Designing a nanobody against a bacterial TIGR02444 family protein

The target was a bacterial protein of the TIGR02444 family, possibly just one domain of it. Its site was mostly helical, with aliphatic side chains set among charged ones.

Target sequence: MVTVQLPDFALRVHREDGVEQACVLLQDRFGLDVNLMLFAARVGVAGQLTTDTLAVASERVARWHSEIVRPLRAVRRRLKSGPPPAPSPATTELREQLKAVEIRAELIELDELDALVPDSEPVGGDTVARVAEALTMVVRAQSDRPLTSDEDAALATIAAAAAGVGNT

Starting nanobody: QVQLVESGGGLVQPGGSLRLSCVDSRSFIGYAETNWYRQAPGKERELVAALTLSGITFYADSVKGRFTISRDNAKNTVYLQMRDLKPEDTAVYYCNLLYFVPDDPTPWGQGTQVTVSS

Co-folded model of the target and the binder:
Amino acid sequence: MVTVQLPDFALRVHREDGVEQACVLLQDRFGLDVNLMLFAARVGVAGQLTTDTLAVASERVARWHSEIVRPLRAVRRRLKSGPPPAPSPATTELREQLKAVEIRAELIELDELDALVPDSEPVGGDTVARVAEALTMVVRAQSDRPLTSDEDAALATIAAAAAGVGNT
Amino acid sequence: QVQLVESGGGLVQPGGSLRLSCVDSRSFIGYAETNWYRQAPGKERELVAALTLSGITFYADSVKGRFTISRDNAKNTVYLQMRDLKPEDTAVYYCNLLYFVPDDPTPWGQGTQVTVSS
């Protein structure tokens, strides 16, 4: 059994084919925090995510994410194409410095979530399905409507990637 | 725009040692997974060593026990210590970073040539 800390897990899952697009789709449609989704997936790999665990995790990071991470990301992204005097050599250098700050803010959030990952449990059955259920709990905290086929596919993509990373 | 600079390669006899360096001018090394790849002429680039965010190391089977990856965050440098070098280790060696801003990945550097021959 391989124990992987949440920041390492999140990075490896997020780089898998199709996962970034799947995360963006679910974020845009439901207003989700991708780090919270990756936390849910990490818990689902090694156990059963409970509504209490999800609620504690969400409350722990919601303000940090909304007040620190998202604004830093927005500024970094804006600097790619403007406003004047961006882009230029000087503003590109500034943008790289902001990227470093954004990465640090993301890692602070992931470290807070990592502290909330429950101890691993002996689990049987289909890991992909268990992770998909955990991800669905995150979505259901935001919406009761039936999922569309492309939303179901996005959850399946993330779940498959998470199960693969969890087994290595 | 040069963000990663590899150095420390050269010509060495079989059984020799080299220490490669990777310097990141943006100071991301402490906040990224760092990977060393190599590419021999006519072959695909292959991962040879990785150092994760949490400090766990991974090595390709072909180099396990001979190569050691490490980092010095104060110097913004990752190292690959290579011992007991073999002719099949001859390649251009590259470092690369993986971090949480994947929509803006670091481009490959020029690499550093390692040649092992008698």

Every structure and binding verdict here came from computation rather than experiment. Numbering ran sequentially along each chain, without an antibody scheme. Each trial mutated the template, the best nanobody so far, and was compared with it.

Trial 1. Phe28Ala with Thr52Leu ranked level with the template, which was kept. In CDR1, Ala28 gave up the ring's contacts with target Lys99, Ala100 and Ile103. In CDR2, Leu52 rested against target Asp8 instead of hydrogen bonding to it. Either these interactions mattered little, or gains elsewhere offset them.

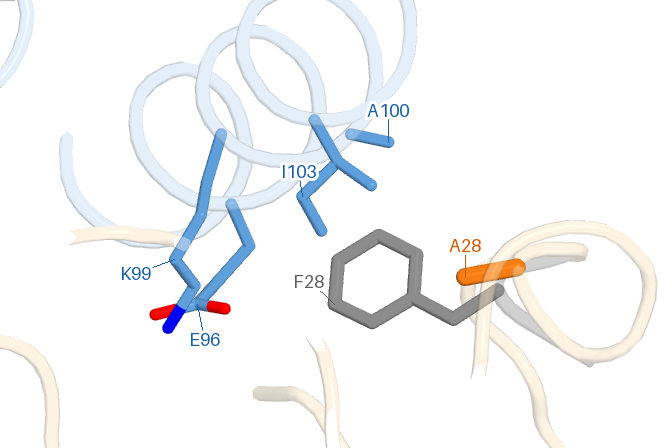
Phe28Ala near target Lys99, Ala100 and Ile103, with the old side chain gray, the new one orange and target residues blue. Throughout, dashed lines are the polar contacts of just the one model drawn; only those that persist from model to model count as bonds in the text.

Trial 2. Val101Gln and Asp104Tyr, both in CDR3, were predicted to diminish binding. Gln101 hydrogen bonded to target Glu106 but kept only Ile103 of valine's partners. Tyr104 lay against target Lys99 and Ile103, without aspartate's salt bridges to Arg95 and Lys99. Removing an acid beside these basic residues was a plausible cost.

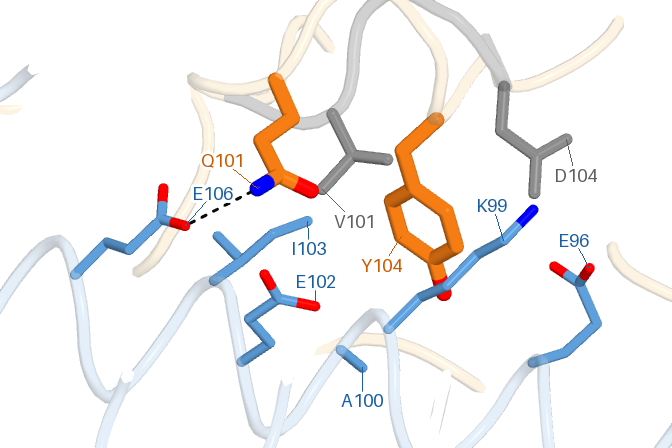
Asp104Tyr and Val101Gln near target Lys99, Ile103 and Glu106, with the old binder laid onto the new pose.

Trial 3. Leu98Tyr plus Asp104Lys ranked lower. In CDR3, Tyr98 touched target Leu11 and Arg15 just as leucine had, while Lys104 made no lasting contact. The charge reversal was the likelier culprit, since target Arg95 and Lys99 would be expected to repel lysine.

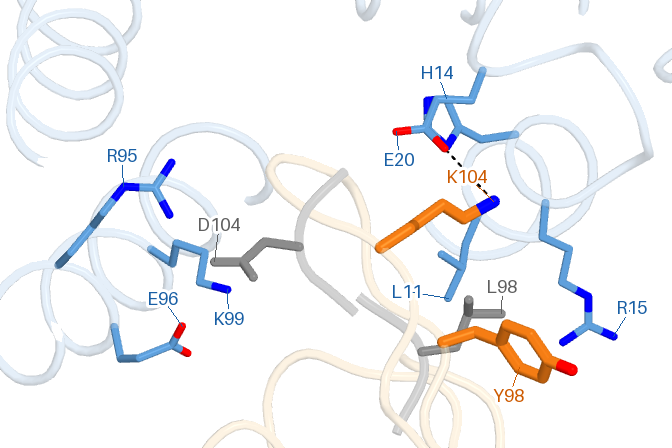
Asp104Lys and Leu98Tyr with target Leu11, Arg15, Arg95 and Lys99.

Trial 4. Tyr31Ile, Leu53Ser, Phe100Leu and Asp104Ser together ranked below the template. Ile31 traded a hydrogen bond to target Arg104 for wider nonpolar contact. Ser53 lost target Pro7 and Leu11 and only grazed Asp8, Leu100 kept just Ala10 and Leu11, and Ser104 formed no salt bridges. With so many losses, no single mutation could be blamed.

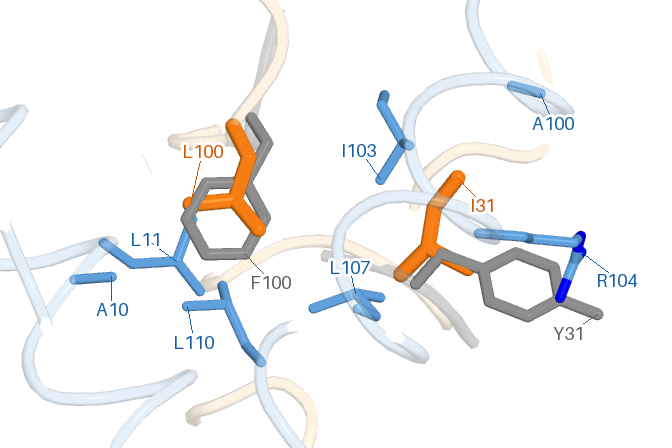
Phe100Leu and Tyr31Ile with target Ala10, Leu11, Ile103, Arg104 and Leu107.

Trial 5. Phe28Asn, Leu53Trp, Ser54Arg and Tyr99Lys ranked far lower. The complex could not be modelled reliably, so there were no new contacts to interpret. Possibly the bulkier CDR2 residues disturbed the hydrogen bonds to target Asp8, or lysine fitted poorly where the binder's tyrosine had met target Lys99 and Ile103.

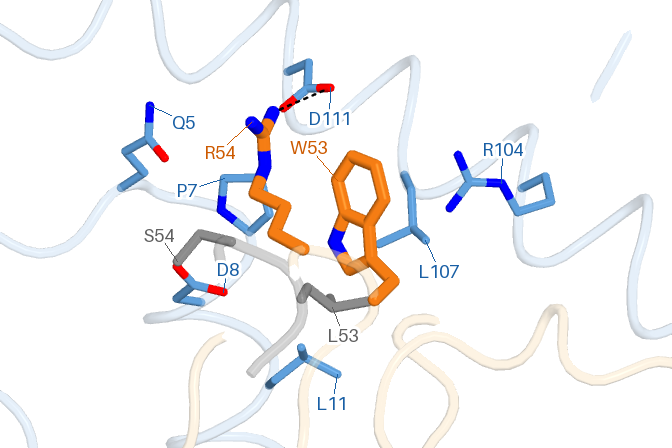
Leu53Trp and Ser54Arg with target Pro7, Asp8 and Leu11.

Trial 6. Phe28Ile with Phe100Pro was predicted to diminish binding sharply. Ile28 reached only target Ala100. Pro100 still touched target Leu11, Glu106 and Leu107 and added Ile103, but lost Pro7, Ala10 and Leu110. Since the ring at binder position 28 had seemed dispensable in trial 1, suspicion fell on proline, which is short and constrains the backbone.

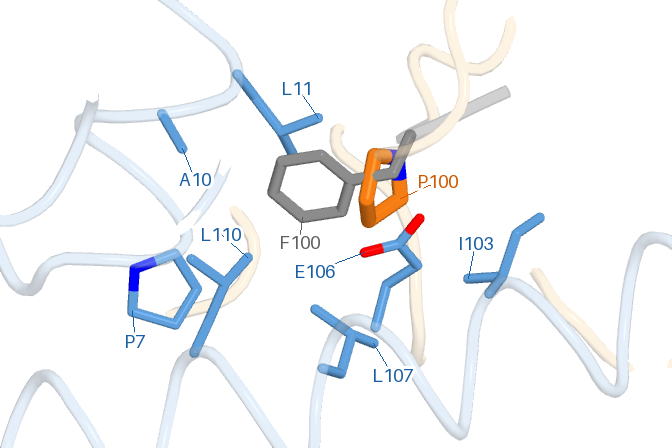
Phe100Pro among target Pro7, Ala10, Leu11, Leu107 and Leu110.

Trial 7. Glu33Leu and Asp104Glu ranked far higher and became the template. In CDR1, Leu33 exchanged a salt bridge to target Arg15 for packing against Leu11, Arg12 and Arg15; arginine's long stem can make a good nonpolar partner. Glu104 kept the bridges to target Arg95 and Lys99 and added Arg76, probably through its extra reach. Either mutation, or both, could have driven the gain.

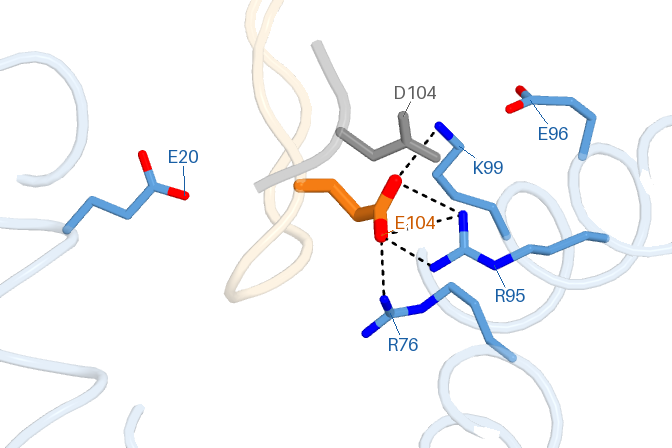
Asp104Glu with target Arg76, Arg95 and Lys99.

Trial 8. Leu98Phe with Val101Gly ranked lower. Phe98 added target His14 to leucine's contacts with Leu11 and Arg15. Gly101, however, lost valine's hold on target Arg76, Lys99, Glu102 and Ile103 and merely brushed the surface. An unfilled space and a floppier CDR3 may have outweighed anything the ring offered.

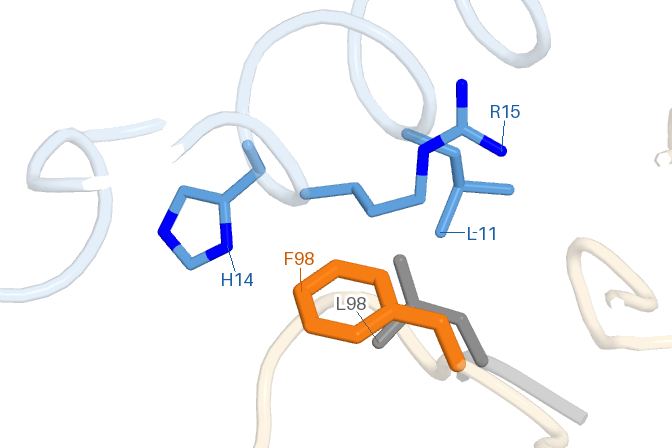
Leu98Phe beside target Leu11, His14 and Arg15.

Trial 9. Leu33Tyr and Leu98Asn fell far down the ranking. Tyr33 met the same target residues as leucine, Leu11, Arg12 and Arg15, so its contacts revealed no fault. Asn98 hydrogen bonded to target Arg15 but let go of Leu11, as did binder Phe100. This suggested that polar bonds were a poor substitute for nonpolar cover here.

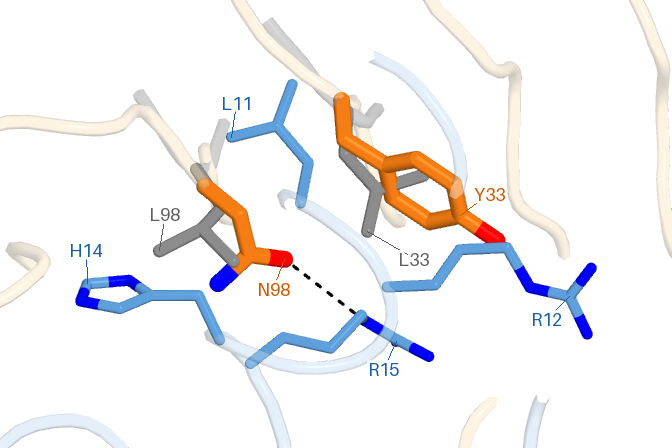
Leu33Tyr and Leu98Asn with target Leu11, Arg12 and Arg15.

Trial 10. Phe100Leu with Thr106Asn was predicted to boost binding, and both were carried forward. Leu100 retained target Leu11 and His14 but dropped Leu38, Glu106 and Leu110. Binder position 106 had no steady partner before or after. The contacts did not explain the gain, though they hinted that Phe100Leu need not have caused the drop in trial 4.

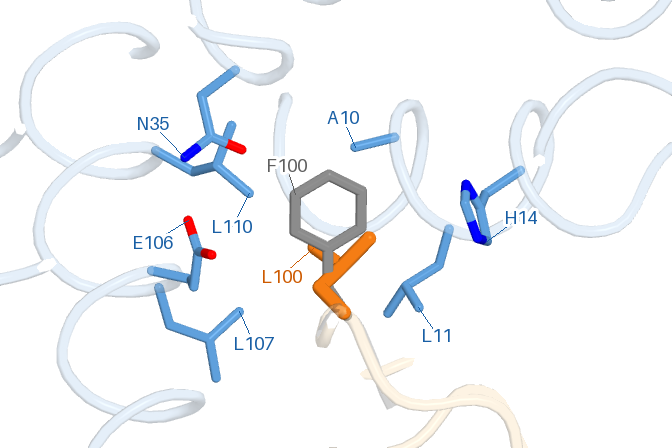
Phe100Leu with target Leu11, His14, Glu106 and Leu110.

Trial 11. Ile56His plus Pro102Glu ranked lower. In CDR2, histidine skimmed target Asp8 much as isoleucine had. Glu102 in the binder lost proline's contact with target Arg73 and its backbone hydrogen bond to Arg76, while neighboring Asp103 lost its bridge to target Arg77. Proline may have been holding CDR3 in shape.

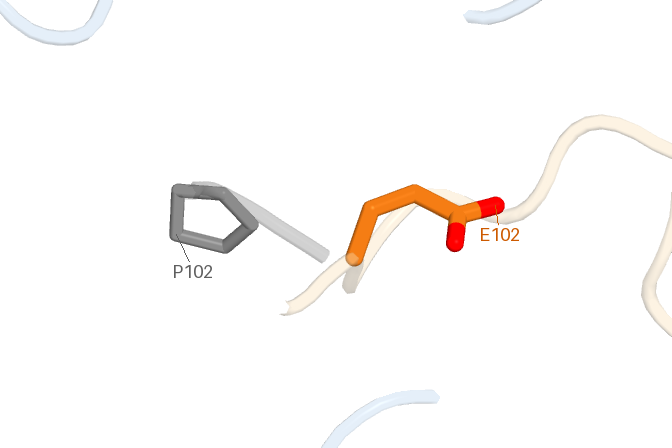
Pro102Glu, with the old binder laid onto the new pose and no target residue close enough to draw.

Trial 12. Leu53Ile, Ser54Val, Tyr99Phe and Leu100Ile were predicted to diminish binding greatly. Ile53 and Phe99 preserved their predecessors' contacts, and Ile100 exchanged target His14 for Glu106, Leu107 and Leu110. Val54 still touched target Asp8 but no longer hydrogen bonded to it. Putting a nonpolar group against that carboxylate was the clearest liability, although it was not tested alone.

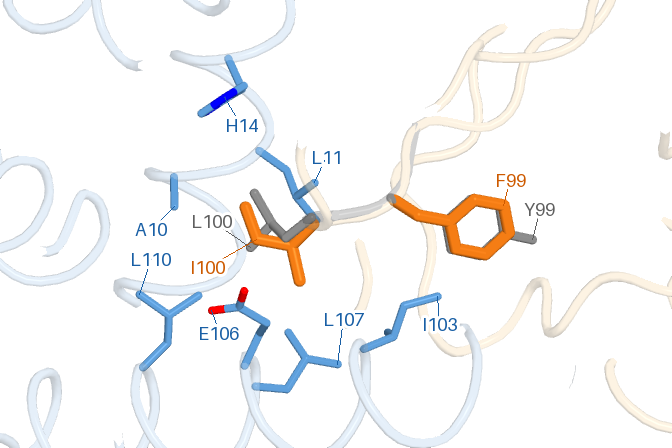
Leu100Ile and Tyr99Phe with target Leu11, His14, Ile103 and Leu107.

Trial 13. Tyr31Ile, Leu98Val, Tyr99Val and Val101Leu ranked higher, giving a new template. Ile31 lost the hydrogen bond to target Arg104 but added Ala100 to its contacts with Ile103, Arg104 and Leu107. Val98 kept target His14 and Arg15 while releasing Leu11, Val99 stayed against Ile103, and Leu101 added Glu102. Aliphatic side chains may have fitted these helices more snugly, though the credit belonged to the set.

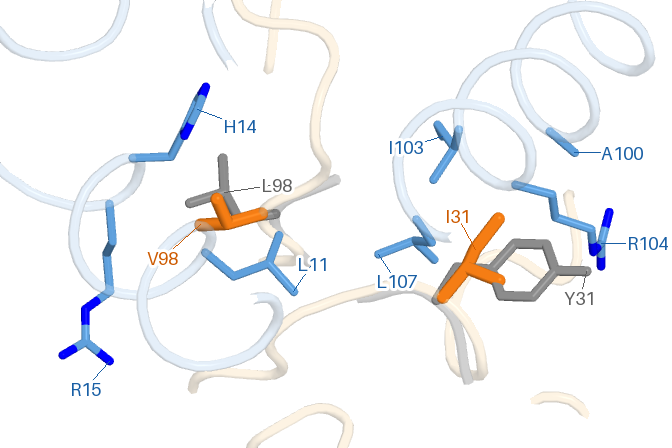
Tyr31Ile and Leu98Val with target His14, Arg15, Ala100, Ile103 and Leu107.

Trial 14. Arg26Phe, Leu33Asn, Phe58Tyr and Val98Ser ranked far below the template. In CDR1, Phe26 touched target Glu96 without arginine's salt bridge, while in CDR2, Tyr58 added a hydrogen bond to target Arg12. Asn33 retained only target Leu11, and Ser98 hardly reached Leu11 and Arg15. Small polar residues probably left that patch poorly covered.

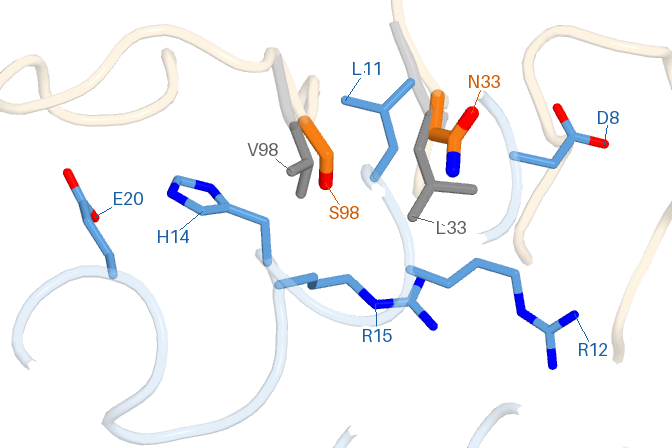
Leu33Asn and Val98Ser with target Leu11, Arg12, His14 and Arg15.

Trial 15. Ile31Asn, Leu33Glu, Phe58Asn and Pro102Ser were predicted to diminish binding steeply. Asn31 kept only target Leu107, and Asn58 scarcely met Arg12. Glu33 restored the bridge to target Arg15 but lost Arg12. Ser102 swapped packing against target His14, Glu20 and Val24 for hydrogen bonds to Gln27, Arg73 and Arg76. The new polar bonds apparently could not repay the lost packing.

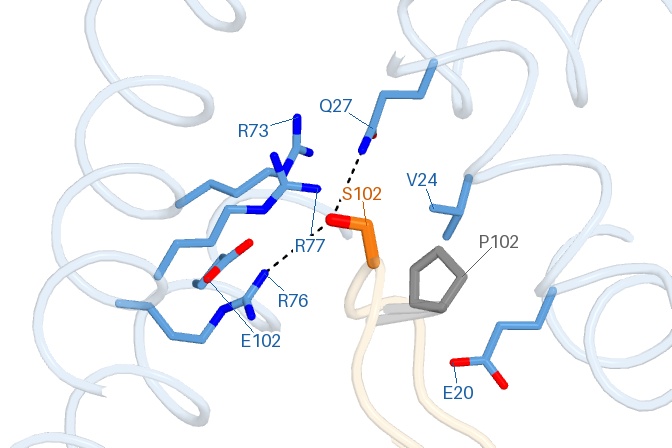
Pro102Ser with target Glu20, Val24, Gln27, Arg73 and Arg76.

The best design overall came from trial 13. It carried Tyr31Ile, Glu33Leu, Leu98Val, Tyr99Val, Phe100Leu, Val101Leu, Asp104Glu and Thr106Asn, ranked far higher than the start, and had a confidently predicted interface.

Final nanobody: QVQLVESGGGLVQPGGSLRLSCVDSRSFIGIALTNWYRQAPGKERELVAALTLSGITFYADSVKGRFTISRDNAKNTVYLQMRDLKPEDTAVYYCNLVVLLPDEPNPWGQGTQVTVSS

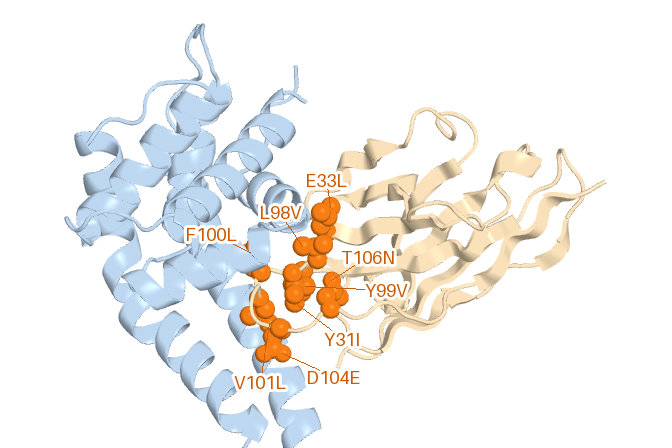
The final complex, with the target pale blue, the binder pale orange and side chains that differ from the start as orange spheres.

For this target, the predictions favored an aliphatic center with polar anchors around it, though mutations always came in groups. Binder Leu33, Leu53, Val98 and Leu100 covered the region around target Leu11, His14 and Arg15, with Phe58 against Arg12. Binder Ile31, Val99 and Leu101 gathered around target Ile103, and Pro102 sat against target His14, Glu20 and Val24.

The favored anchors were acids at binder positions 103 and 104, especially glutamate at 104, facing target Arg76, Arg77, Arg95 and Lys99. Binder Ser54 and the backbone of Leu53 hydrogen bonded to target Asp8, and binder Arg26 paired with target Glu96.

The predictions argued against removing the acid at binder position 104, replacing Ser54 or Pro102, and putting proline at 100 or glycine at 101. They also disfavored trading aliphatic residues for polar ones at 31, 33, 98 or 101, even when the trade brought a new hydrogen bond or salt bridge.